User: The target is the RNA polymerase sigma-70 region 2 domain-containing protein from Streptomyces.

Target sequence: MKSTDTPARRPGSLDDLLVKVGRGDRDAFGQLYDRITPLLLSRRQVGGATPDEAADQVRAGLVRLWRDAPGYPPGSGAMAWIWHHSHP

Starting minibinder: SEKKEKKVKKILKFFKEILERLKKEGFPDPYEAIKEIRKAFKKVVKNNKLNIRYILLKFEVYFIIIFENGSPEKIESFLKEFVEAFKRIIKEA

In silico complex, binder last:
């Protein structure tokens, strides 16, 4: 697990994080999680999910994202790719 | 505050119990474990601020990923690391 508080020379773009996630990097996945999960939860709640339903759906979507990440083509548009691959 | 600290202690006790069950019996189904974790948290987390719900969801995701593809040793290591990270986050909040 990454323990540094200092800013990296590369701040860890979504593209960079997603490539690392596809290689099994759990620290990168944690960083990706922190940045995208509020948005994923909001998407479910806007769609009518209760808080418990949204949590279940986002959990399933993030597990799928982890499984699918090895197939991410670097540089192909990380946010759009995440959006499509984070559904249950 | 005292209420926040009490809630943290209850959550940490529950993680410790999960770890002990893993060591003694092996947890056969990570989704079942997550349901039990969530039940324990519902009475602790009332209209909770973002931090604890968010952290619990993160724990659930990692738990499934590691449990499905990890050995008991890797699962134990993750649980220990998560507990330490959780303690730090709570102290800073």
């Amino acid at each position: 697990m990454k323990s540094t508080d200092t800013p990296a020379r590369r701040p860890g773009s979504l593209d960079d994080l997603l490539v690392k996630v596809g290689r099994g990097d759990r620290d990168a996945f944690g960083q990706l999680y922190d940045r995208i999960t509020p948005l994923l939860l909001s998407r479910r709640q806007v769609g009518g999910a209760t808080p418990d339903e949204a949590a279940d759906q986002v959990r399933a979507g993030l597990v799928r994202l982890w499984r699918d990440a090895p197939g991410y083509p670097p540089g192909s548009g990380a946010m759009a790719w995440i959006w499509h691959h984070s559904h249950p | 505050s005292e209420k926040k600290e009490k809630k943290v202690k209850k959550i940490l006790k529950f993680f410790k119990e999960i770890l002990e069950r893993l060591k003694k019996e092996g947890f056969p189904d990570p989704y079942e474990a997550i349901k039990e974790i969530r039940k324990a948290f519902k009475k602790v987390v009332k209209n909770n601020k973002l931090n604890i719900r968010y952290i619990l969801l993160k724990f659930e995701v990692y738990f499934i990923i590691i449990f499905e593809n990890g050995s008991p040793e890797k699962i134990e290591s993750f649980l220990k690391e998560f507990v330490e990270a959780f303690k730090r986050i709570i102290k800073e909040a």

Expert: All structures and binding effects here are predictions, not measurements, and may be mistaken.

User: Could you estimate whether the binder edits K58M+V61Y+Y62E strengthen, weaken or preserve binding?

Expert: They weaken it greatly, by this prediction. Binder K58 starts with a salt bridge to target D34, V61 sits against target F29, R59 and L62, and Y62 lies along target R26, F29 and G30. The mutant has no reliable placement, so its contacts are unknown, and no single edit can be blamed.

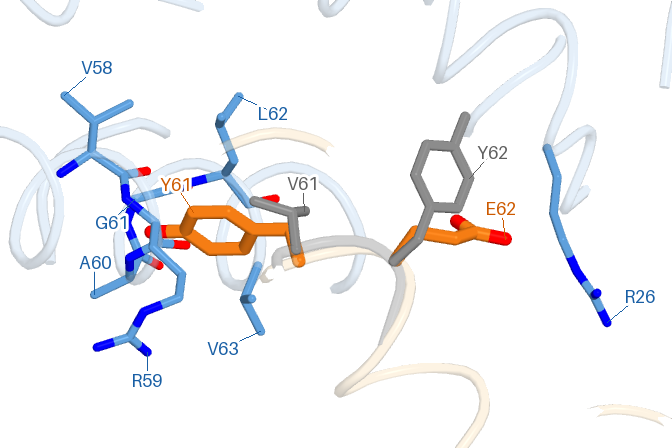
V61Y+Y62E laid onto the earlier pose, with old side chains gray, new ones orange and target residues, including R26, R59 and L62, blue. Each close-up shows one of several predicted models, with close polar atoms joined by dashes; the text follows the consensus of the predictions, so the two can differ.

User: Would V61Y+I66Y tighten or loosen the grip on the target?

Expert: Loosen it sharply, the prediction says. Binder V61 occupies a largely nonpolar patch, and I66 rests against target R26. Two bulky tyrosines may crowd these sites, though the mutant's position is too uncertain to show it.

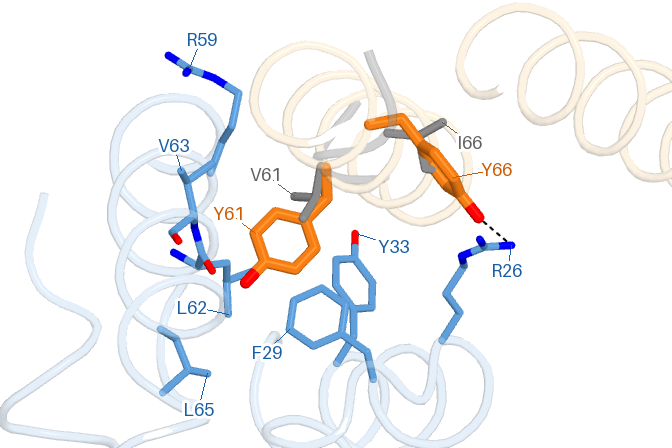
V61Y+I66Y with target R26, F29, R59 and L62.

User: Is binding worse or better with K58W alone?

Expert: Far worse, as modelled. Binder K58 lies against target G30 and Y33 while pairing with D34. Tryptophan removes the charge and adds a wide ring, and either change could explain why no dependable bound arrangement emerges.

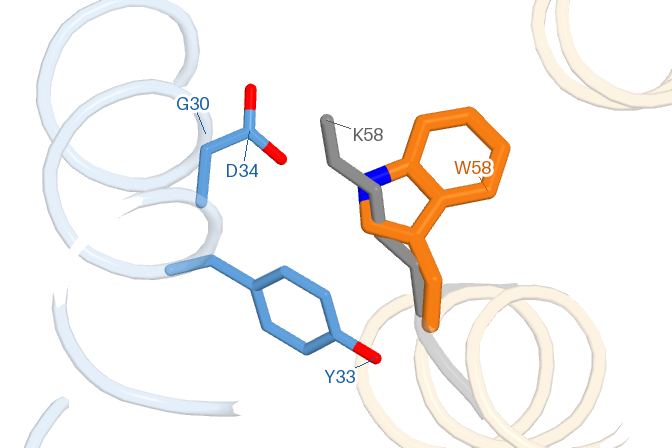
K58W with target G30, Y33 and D34.

User: Is K42R+V61S+I66V an upgrade?

Expert: No, a large predicted downgrade, with the placement unresolved. Arginine keeps the charge that binder K42 offers target D52, and valine shortens the side chain beside target R26. Serine puts a small polar group by target F29 and L62, a plausible cost that this combination cannot isolate.

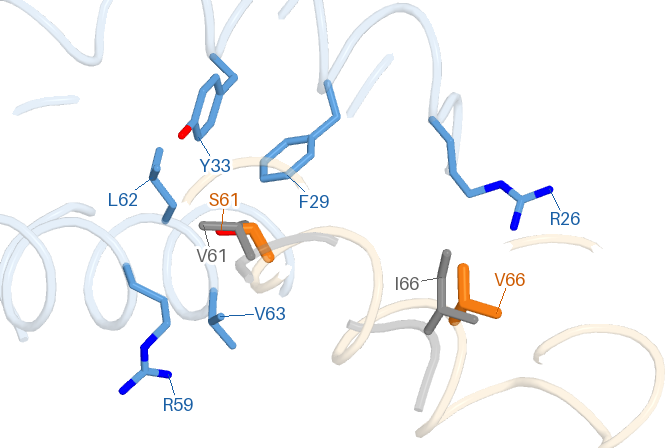
V61S+I66V with target R26, F29, R59 and L62.

User: What is your best estimate for K58N+V61Y: stronger, weaker or preserved binding?

Expert: Weaker, by this prediction. Asparagine cannot reproduce the salt bridge to target D34, and tyrosine may be too large for valine's place beside target F29 and L62. Both reasons are inferences, since the new contacts are uncertain.

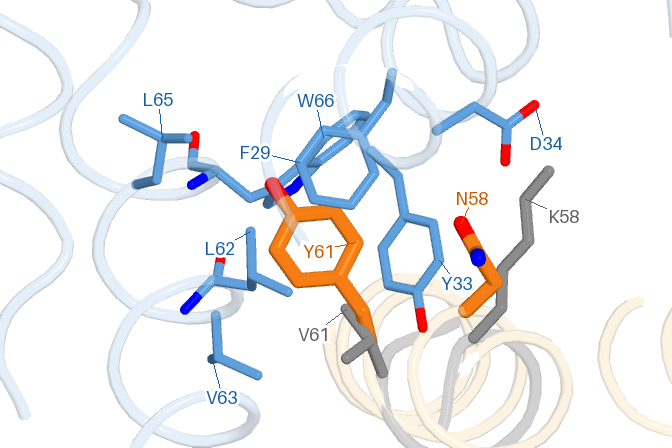
K58N+V61Y laid onto the earlier pose, with target F29, Y33, D34 and L62.

User: Would K42L tighten or loosen the grip?

Expert: Tighten it, as computed. K42, on the binder's second helix, forms a salt bridge with target D52, whereas leucine makes no lasting target contact. The contacts don't explain the gain, although leucine's preference for helices might contribute. This mutant becomes the baseline, the design that subsequent edits build on and are compared with.

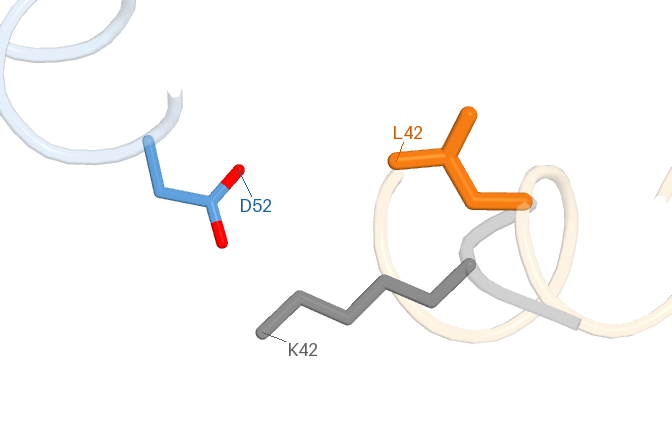
K42L with target D52.

User: Is binding worse or better with L57F+K58S?

Expert: Much worse, in the prediction. Binder L57 nestles among target Y33, L41, A55 and R59, where phenylalanine may fit poorly, and serine gives up the charge facing target D34. The mutant cannot be placed with confidence, and either edit could be responsible.

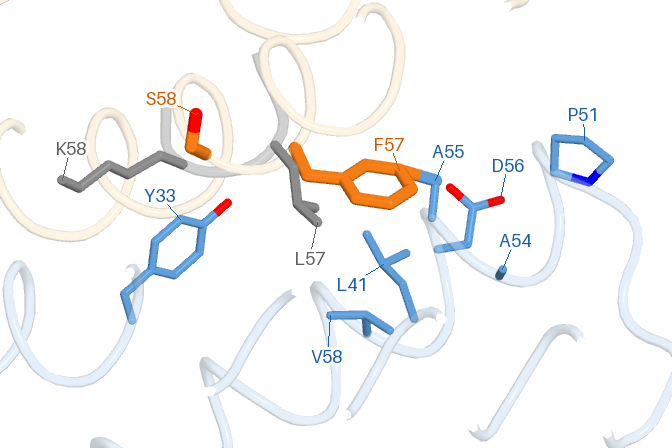
L57F+K58S with target Y33, L41 and A55.

User: Is Y54L+Y62F an upgrade?

Expert: Yes, a predicted upgrade. Binder L54 keeps the backbone hydrogen bond to target Y33, though here it lacks tyrosine's contacts with target P38 and L41. Binder F62 loses the hydrogen bonds to the backbone of target R26 and G30 but lies against R26, F29 and G30, suggesting that the ring is enough. Both edits join the baseline, with their separate shares unknown.

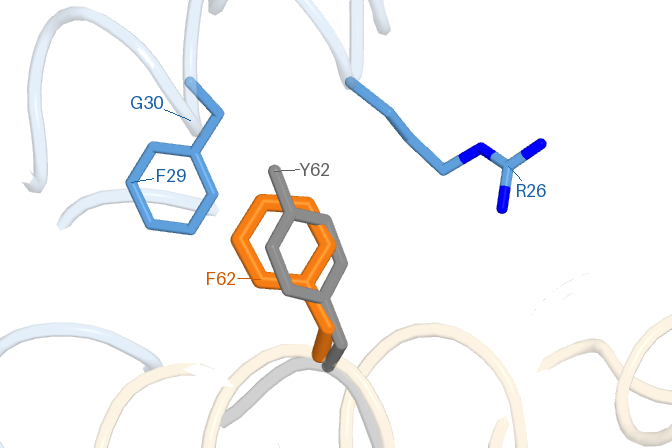
Y62F with target R26, F29 and G30.

User: Would you expect V44I+L57T+N69Q to strengthen, weaken or preserve binding?

Expert: Strengthen it, by this prediction. The longer binder Q69 reaches target R26 for a hydrogen bond that asparagine lacks. Binder T57 keeps only target Y33 from leucine's broad contact patch, and position 44 has no steady target contact either way.

Elsewhere, binder Y31 gains a hydrogen bond to target R67, binder R38 a salt bridge to target D52, and binder R53 a contact with target P51. The binder may be settling differently, but no one edit can take the credit. All three carry forward.

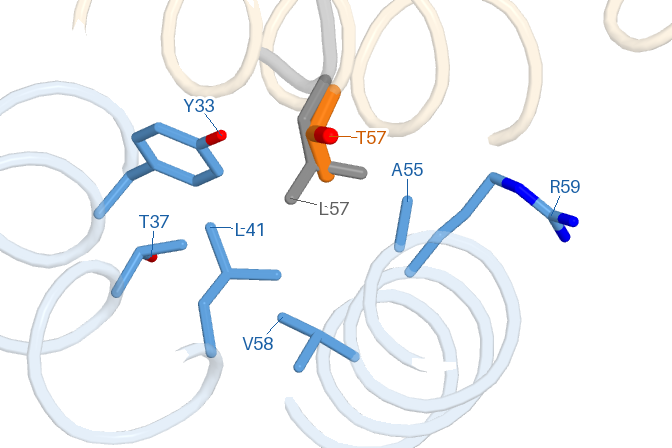
L57T with target Y33, L41, A55 and R59.

User: Would K58A+Q69G tighten or loosen the grip?

Expert: Loosen it considerably, as modelled. Binder A58 still touches target Y33 and keeps the backbone hydrogen bond, but loses target G30 and the D34 salt bridge. Glycine drops the hydrogen bond to target R26, and binder L54 loses its baseline contact with target L41. The missing polar links probably matter, and glycine may also destabilize the helix.

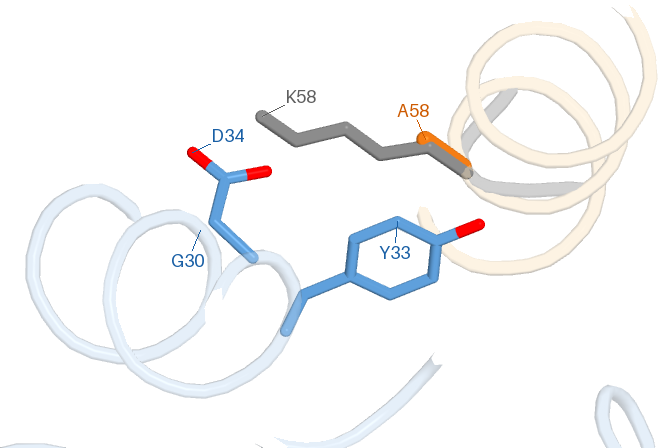
K58A with target G30, Y33 and D34.

User: Is binding worse or better with I18A+E60L?

Expert: Far worse is the prediction, with no trustworthy bound position. Binder E60 lies against target R59 and forms a salt bridge that leucine cannot make. I18, on the binder's first helix, has no steady target contact, but shrinking it could disturb the fold.

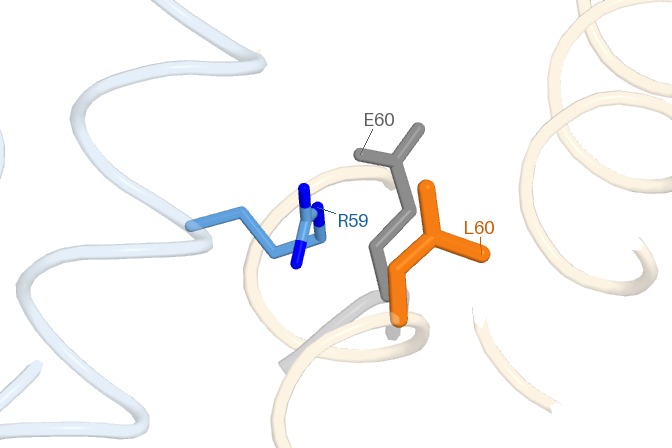
E60L with target R59.

User: Is R38L+L50I+E68Q an upgrade?

Expert: No, a steep computed downgrade. In the baseline, binder R38 pairs with target D52 and D56, binder E68 pairs with target R67, and binder L50 only grazes target L41. Removing both charges is a likely cause, though the mutant's contacts are unresolved.

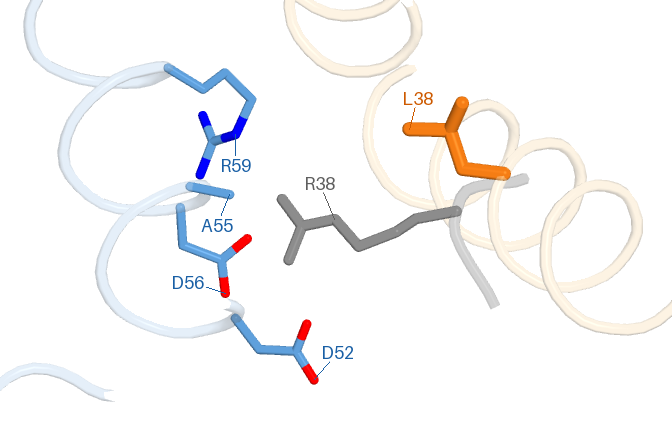
R38L with target D52, D56 and R59.

User: What is your estimate for E60R: does it strengthen, weaken or preserve binding?

Expert: It weakens it severely, by this prediction. The glutamate that pairs with target R59 becomes another positive residue, and the binder finds no clear position. Attraction probably turns into repulsion, which supports keeping an acid here.

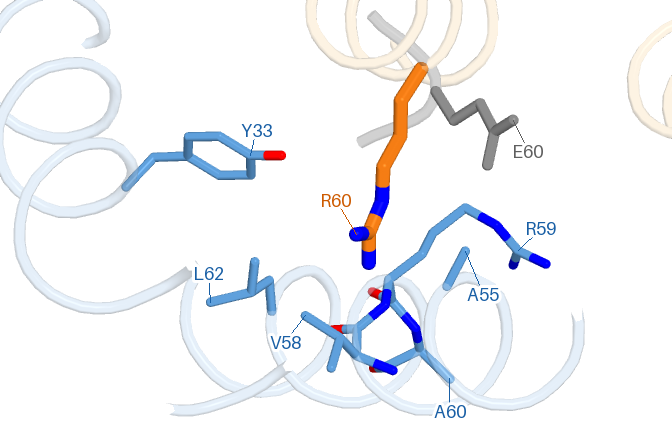
E60R laid onto the earlier pose, with target Y33, R59 and L62.

User: Would K58V tighten or loosen the grip?

Expert: Loosen it greatly, as computed, leaving the placement uncertain. Valine is short and cannot pair with target D34. With small valine and large tryptophan each faring poorly alone, lysine's charge and reach seem to be what counts.

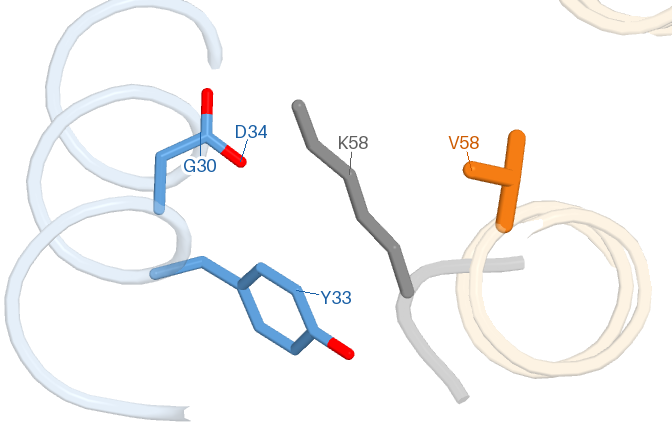
K58V laid onto the earlier pose, with target G30, Y33 and D34.

User: Is binding worse or better with F86Y?

Expert: Neither; predicted binding is about unchanged. This position on the binder's fourth helix makes no stable target contact with either ring. Binder Q69 picks up a contact with target W66 without evident benefit, and the baseline stays.

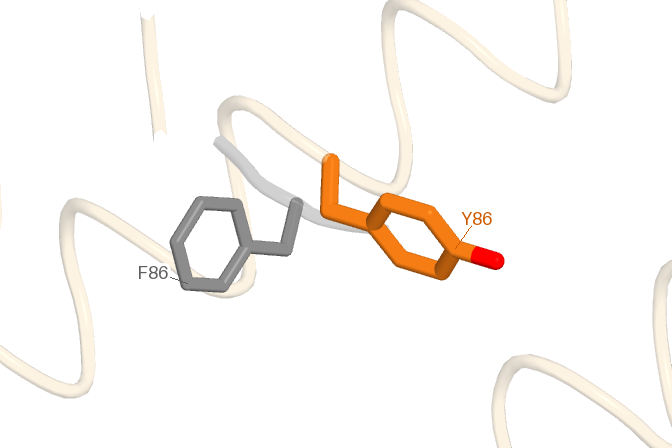
F86Y with the old binder laid onto the new pose and no target residue near enough to draw.

User: Is I34V+I66V an upgrade?

Expert: No, more of a sidegrade in the prediction. Binder V34 still meets target R59, and binder V66 still meets target R26, so both trims seem tolerated. Binder R53 loses its links to target P51 and D52, and binder Q69 its hydrogen bond to target R26, at little apparent cost. Neither edit is kept.

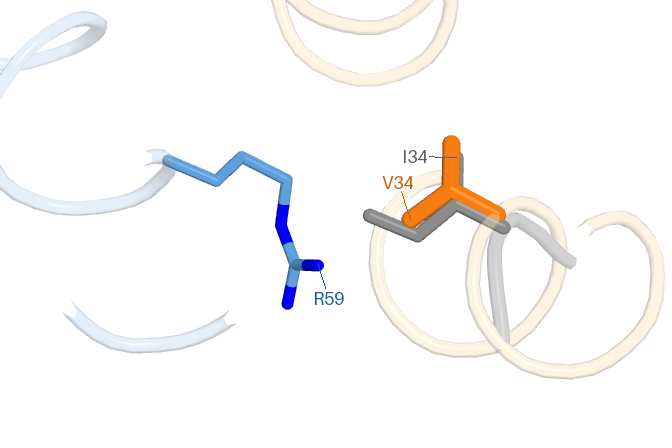
I34V with target R59.

User: Could you estimate whether K74S strengthens, weakens or preserves binding?

Expert: It preserves it, by this prediction. Binder K74 holds a positive charge near target R26, and serine replaces that with a hydrogen bond. The exchange looks favorable, so the contacts don't explain the flat result. The baseline keeps lysine.

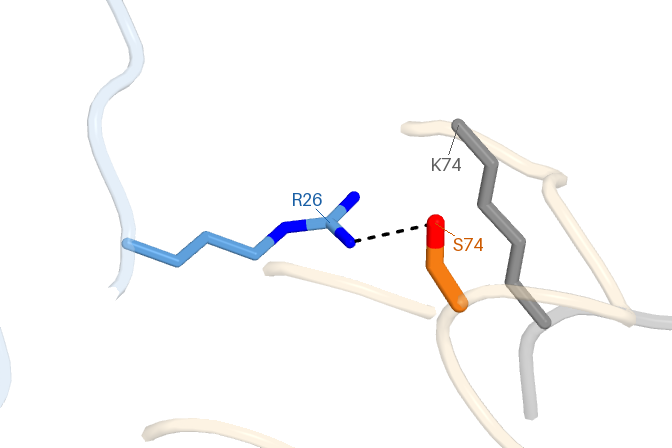
K74S with target R26.

User: Would E20K+I66L+K74S tighten or loosen the grip?

Expert: Neither, likely, going by the prediction. Binder L66 rests against target R26 as isoleucine does, while S74 now only brushes that arginine. Binder position 20 reverses charge but has no persistent target contact either way. The baseline stands.

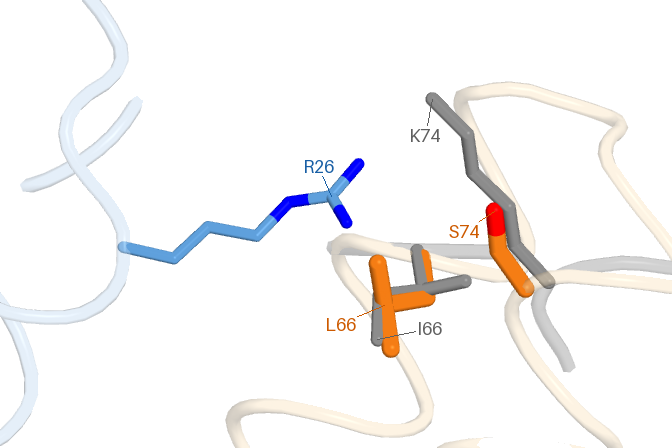
I66L+K74S with target R26.

User: Is binding worse or better with Y31E?

Expert: Neither; it is modelled as about the same. Binder position 31 trades a hydrogen bond to target R67 for a salt bridge with target R59. One polar link may offset the other, and the edit is not adopted.

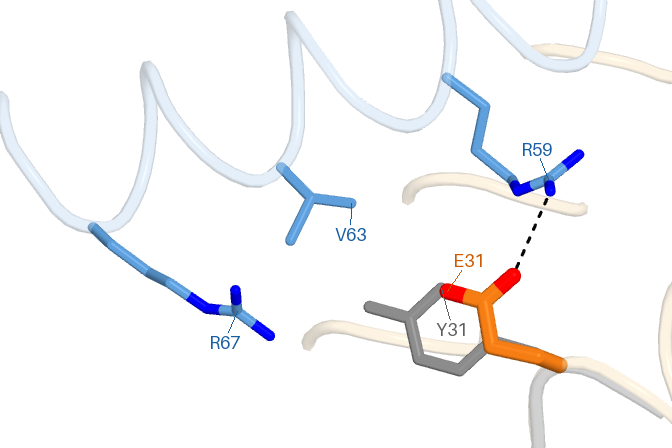
Y31E with target R59, V63 and R67.

User: Which design is best overall?

Expert: The one carrying K42L+V44I+Y54L+L57T+Y62F+N69Q. It is predicted to bind far better than the start, with a confidently modelled interface.

Final sequence: SEKKEKKVKKILKFFKEILERLKKEGFPDPYEAIKEIRKAFLKIVKNNKLNIRLILTKFEVFFIIIFEQGSPEKIESFLKEFVEAFKRIIKEA

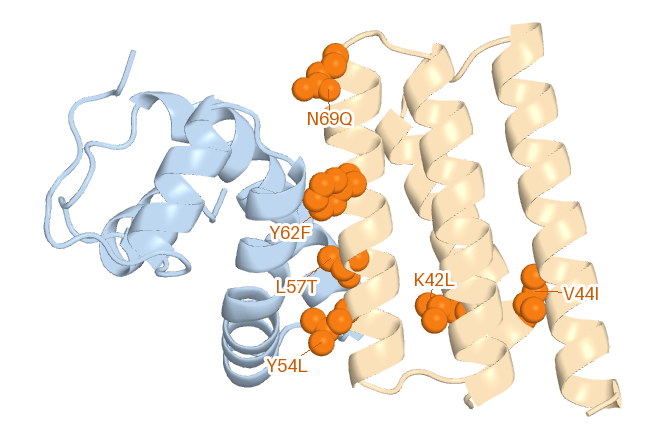
The final complex, with the target pale blue, the binder pale orange and side chains that differ from the start as orange spheres.

User: What does this target want from a binder?

Expert: The predictions favor an interface carried by the binder's third helix, with nonpolar contacts flanked by matched charges. The clearest needs are lysine at binder 58 for target D34 and an acid at binder 60 for target R59. Binder R38, facing target D52 and D56, and binder E68, facing target R67, also look worth keeping, though they are only changed together.

Around target F29, the favored binder residues are a compact, nonpolar V61 and an aromatic F62, with the untested I64 and I65 covering target V63 and W66. Binder L54, T57 and Q69 belong to favorable combinations, and leucine beats lysine at 42. Binder positions 31, 34, 66, 74 and 86 tolerate some change.

The predictions argue against replacing binder K58 or reversing the charge of E60 and, from combined edits only, against a bulky or polar side chain at 61.